Side-chain replacements in a minibinder for an IS200-like transposase domain

The target is a transposase IS200-like domain-containing protein from Saprospiraceae.

Target sequence: MRTNPHLPYRKDLRLKGNDYSREGAYFITICCQEMRHRFGKVINGVMQFNECGQIAHDEWAELKARYPHCDFDVFQIMPNHLHGIVVVGAQTVPVLAGTTARVVRAASISDMMSAYKSIVACRCLEIYKSKNQQMGKLWLRSYDDEIIRDERAFKSISNYIINNPKKWSEK

Starting binder sequence: MSKSEKIYELLLKELKKALRKNKKKIKSKKILKFPAISLLIDLDRVLSEVVSEEEKEEFFKEAEKEIKKIIK

None of these binders has been made or assayed, so every structure and binding effect below is a prediction.

The first candidate carries R45Q+K68E, in the binder's second and third helices. Neither old residue has assignable contacts, because the starting design has no reliable placement on the target. The predicted effect is positive. Gln45 lies against the target's Trp168, and Glu68 forms a salt bridge with its Arg141. The charge reversal plausibly suits that arginine, although the replacements cannot be credited separately. This candidate becomes the parent, the design on which further replacements are made.

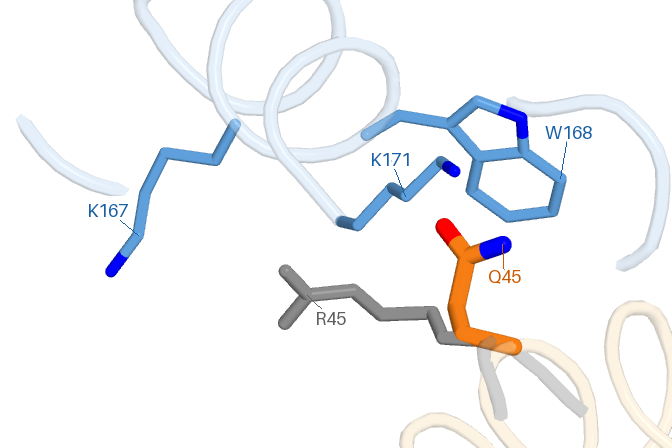
R45Q near target Lys167, Trp168 and Lys171, with the old side chain gray, the new one orange and target residues blue. The close-ups each come from a single predicted structure, whose polar contacts are dashed; the text follows the consensus of the predictions, so the two can differ.

In I31M+L40Q, the binder gives up a loop isoleucine touching target Ser142 and a second-helix leucine resting on target Met35. The modelled interaction gets much weaker, and no dependable pose remains. A polar amide may be a poor partner for methionine, though Met31 could also contribute. The parent stays.

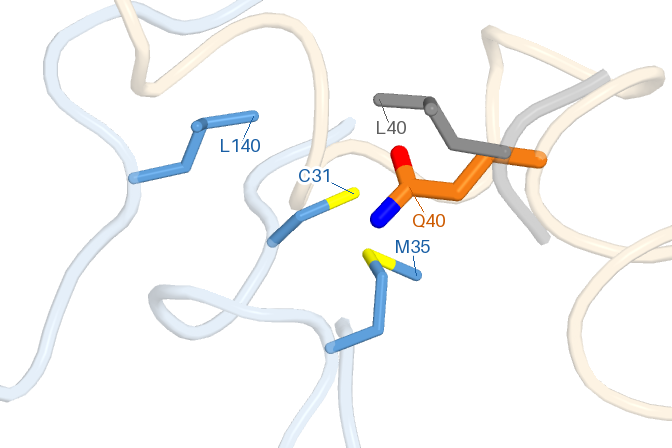
L40Q overlaid on the parent's pose, with target Cys31, Met35 and Leu140.

I31G+S38M replaces the same isoleucine beside target Ser142, along with a second-helix serine that has no consistent contact. This candidate is more likely to bind, by the model, and becomes the parent. Met38 reaches target His83, while Gly31 only grazes the target. Binder Lys29 gains a backbone hydrogen bond to Arg141, and Lys30 engages Ser110 and Tyr143. Binder Lys33 and Glu68 lose their salt bridges, and Glu64 its hydrogen bond to target Gln33. Methionine may fill space that serine left empty, while glycine may let the loop resettle.

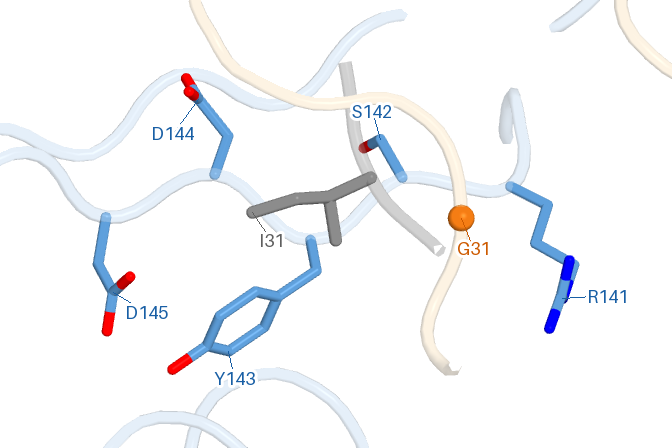
I31G with target Arg141, Ser142, Tyr143, Asp144 and Asp145.

K30W+I41T alters the loop lysine that hydrogen-bonds to target Ser110 and lies on Tyr143, and a second-helix isoleucine contacting target Cys31 and His81. The predicted effect is strongly negative, so neither replacement is kept. The model cannot place the binder with confidence. Tryptophan may crowd the loop, or threonine may offer too little nonpolar surface.

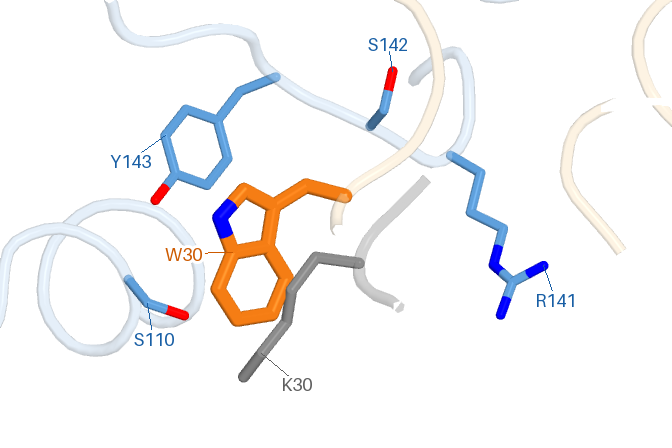
K30W with target Ser110, Arg141, Ser142 and Tyr143.

The candidate F34H+D44H changes a loop phenylalanine lying against target Phe27 and Glu146, and a second-helix aspartate hydrogen-bonded to target His37 and Asn80. By the model it is far less likely to bind, and it is set aside without a settled pose. Histidine is more polar than phenylalanine and lacks aspartate's compact carboxylate, so either site could be responsible.

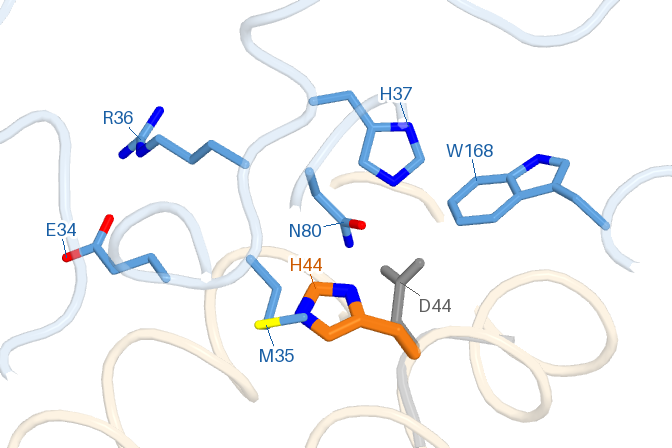
D44H superposed on the parent's pose, with target Glu34, Met35, Arg36, His37, Asn80 and Trp168.

F60I+K61R falls in the third helix. Binder Phe60 covers target Glu34 and Met35, while Lys61 touches Glu34 and sits near the similarly charged Arg36. The modelled interaction weakens sharply, and the parent is retained. With the placement now uncertain, one possible explanation is that branched isoleucine cannot reproduce the ring's broad contact.

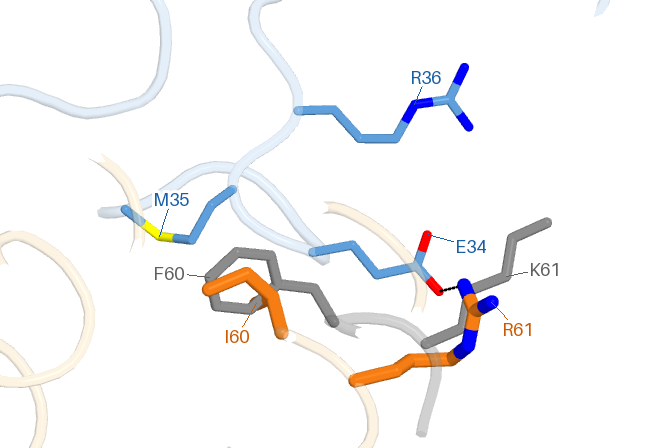
F60I+K61R with target Glu34, Met35 and Arg36.

L32P+K61R pairs the same lysine replacement, beside target Glu34, with a change in the loop. There, Leu32 touches target Ser142 and makes main-chain hydrogen bonds with Arg141 and Tyr143. The predicted effect is strongly positive, making this the new parent. Pro32 rests on target Leu140, and Arg61 forms a salt bridge with Glu34, though still close to Arg36. Binder Lys29 shifts its backbone bond to Ser142, Lys33 engages Asp144 and the Tyr143 backbone, and Lys30 leaves Ser110 and Tyr143. Proline may hold the loop in a favorable shape. Since Arg61 is tolerated here, F60I becomes the likelier cause of the preceding loss.

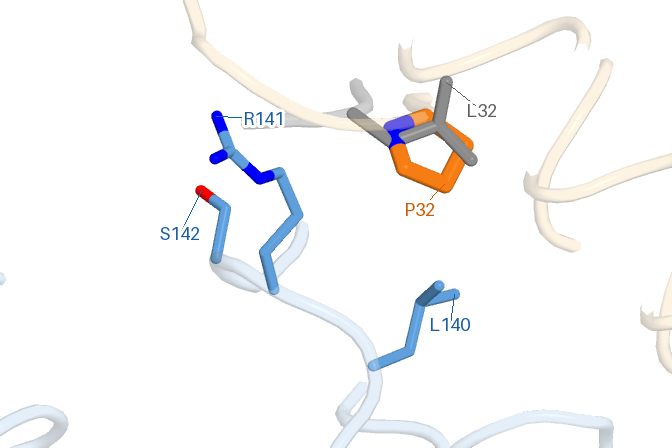
L32P with target Leu140, Arg141 and Ser142.

In S28K+E57L, the first-helix serine has no lasting target contact, and the third-helix glutamate just brushes target Glu34. The modelled interaction gets stronger, and both replacements are carried forward. Leu57 lies along target Arg36, while Lys28 remains unengaged. Binder Lys33 trades its bond to the Tyr143 backbone for one to that of Asp145 and adds a salt bridge with Glu146. Binder Glu64 no longer has a close like-charge encounter with Glu34. Less repulsion and added nonpolar contact may explain the gain.

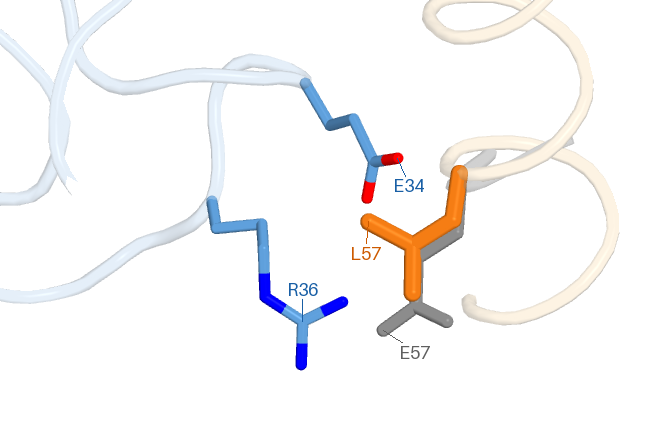
E57L with target Glu34 and Arg36.

I37A+Q45N shortens two second-helix residues: Ile37, seated on target Thr29, Cys31 and Asp144, and Gln45, against target Trp168 and Lys171. The predicted effect is large and negative, leaving the parent in place. Ala37 gains a backbone hydrogen bond to Asp144 but loses Cys31, and Asn45 keeps only Lys171. Binder Lys30 and Lys33 also lose polar contacts. The shorter side chains probably leave gaps.

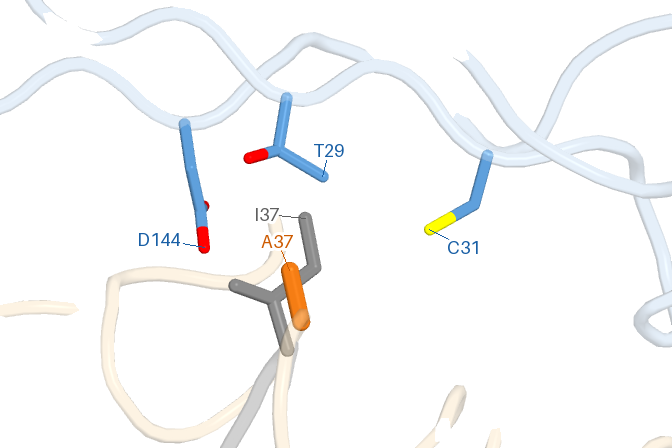
I37A with target Thr29, Cys31 and Asp144.

L40G+F60M replaces two binder residues that share target Met35, with Phe60 also touching Glu34. This candidate is much less likely to bind, by the model, and is dropped. No credible pose emerges. Glycine removes the side chain and tends to destabilize helices, while methionine lacks a flat ring, so coverage of Met35 probably suffers.

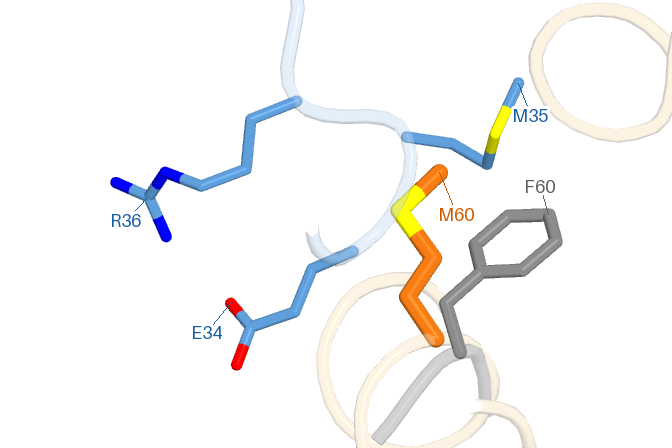
F60M laid over the parent's pose, with target Glu34, Met35 and Arg36.

K33T+E64Y changes the loop lysine that forms salt bridges with target Asp144, Asp145 and Glu146, and a third-helix glutamate that touches target Gln33, Glu34 and Leu140 and hydrogen-bonds to the Glu34 backbone. The modelled interaction becomes far weaker, and the parent stands. Thr33 hardly reaches Asp144, and Tyr64 retains only Leu140. Binder Lys29 pairs with Asp144 and Phe34 meets Phe27, but the backbone bonds of Lys29 and Lys30 and the Pro32 contact disappear. These gains apparently cannot make up for the lost polar network.

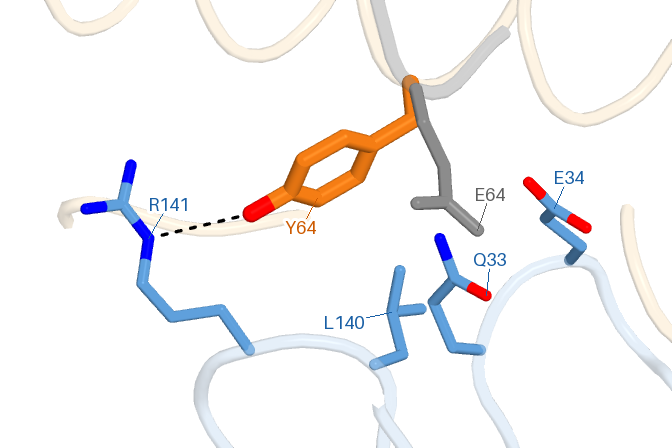
E64Y with target Gln33, Glu34, Leu140 and Arg141.

P32L+V46I restores leucine where the binder's proline meets target Leu140, and enlarges a second-helix valine with no regular contact. The predicted effect is negative, so the parent is kept. Leu32 only skims target Ser142 and Asp144, and Ile46 finds no partner. Again binder Lys29 pairs with Asp144 and Phe34 meets Phe27, while Lys29 and Lys30 lose their backbone bonds. This fits a role for proline in shaping the loop, although an effect of Ile46 is not excluded.

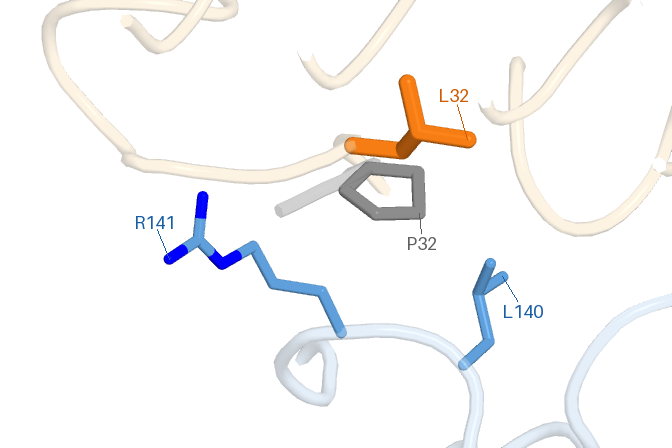
P32L with target Leu140 and Arg141.

In L40T+I71D, the binder's leucine on target Met35 and its third-helix isoleucine on target Arg141 both become polar. By the model, binding is far less likely, and the candidate is discarded with its pose unresolved. Aspartate could in principle pair with arginine, but the loss of nonpolar packing seems to dominate.

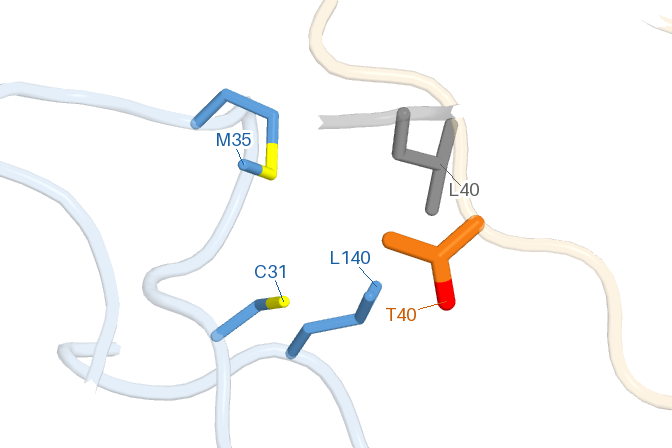
L40T overlaid on the parent's pose, with target Cys31, Met35 and Leu140.

L40I+I41Y alters neighbors in the second helix. Both touch target Met35, and Ile41 also contacts Cys31 and His81. The predicted effect is markedly negative, and neither replacement is adopted. The model finds no trustworthy placement. Tyrosine may be too bulky, or isoleucine's branching may fit less well than leucine's, suggesting that shape matters as well as hydrophobicity.

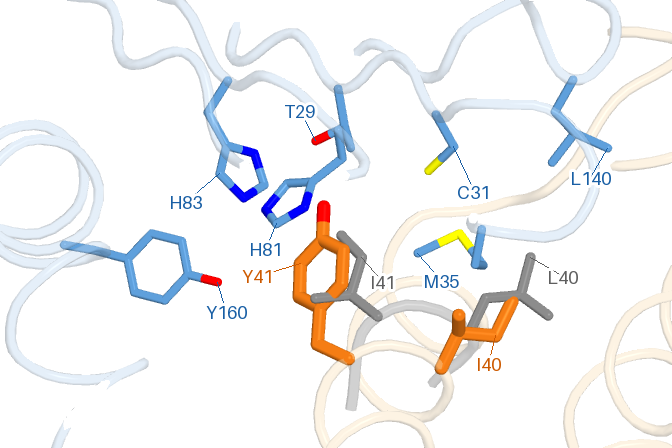
L40I+I41Y with target Thr29, Cys31, Met35, His81, His83, Leu140 and Tyr160.

P32G+D44N replaces the loop proline on target Leu140 and the aspartate bonded to target His37 and Asn80. The modelled interaction gets much weaker, with no secure pose, and the parent remains. Glycine may loosen the loop, while asparagine keeps aspartate's size but loses its charge and swaps an acceptor for a donor.

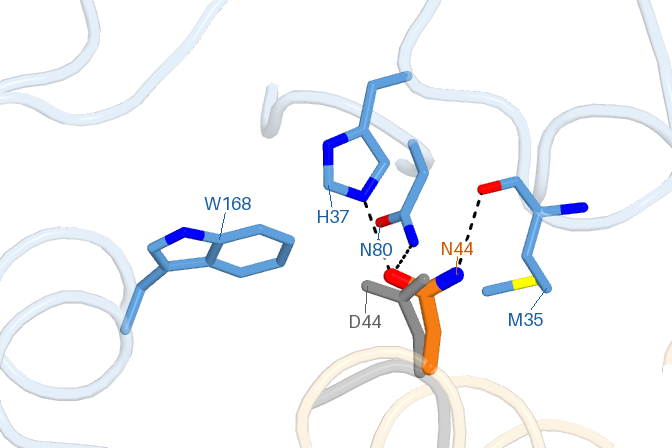
D44N with target Met35, His37, Asn80 and Trp168.

The best design overall is the parent produced by S28K+E57L, which carries S28K+I31G+L32P+S38M+R45Q+L57 in place of Glu57, together with K61R+K68E. It has a confidently modelled interface and is predicted to be far more likely to bind than the start.

Final binder sequence: MSKSEKIYELLLKELKKALRKNKKKIKKKKGPKFPAIMLLIDLDQVLSEVVSEEEKLEFFREAEKEIEKIIK

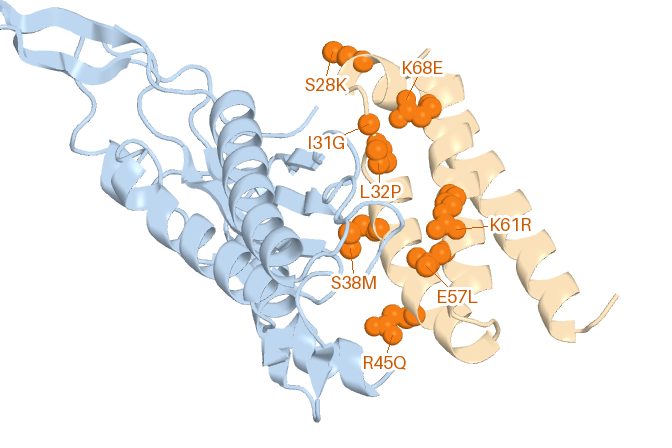
The final complex, with the target pale blue, the binder pale orange and side chains that differ from the start as orange spheres.

Because replacements came in pairs, preferences at single positions remain inferences. The predictions favor a closely fitted nonpolar center: binder Leu40, Ile41 and Phe60 around target Met35, Ile37 on Thr29 and Cys31, and Met38 against His83 and Tyr160. Around it, they favor binder Asp44 bonding to target His37 and Asn80, Gln45 reaching Trp168, Leu57 along Arg36, and Glu64 bonding to the Glu34 backbone. Opposite charges pair binder Lys33 with target Asp144 through Glu146, Arg61 with Glu34, and Glu68 with Arg141, where Ile71 also packs. In the binder's loop, Gly31 and Pro32 appear to suit the backbone bonds made nearby, with Phe34 against target Glu146. The predictions disfavor shrinking, reshaping or adding polarity to the central side chains, removing the charge at binder positions 33, 44 or 64, and giving up the loop proline.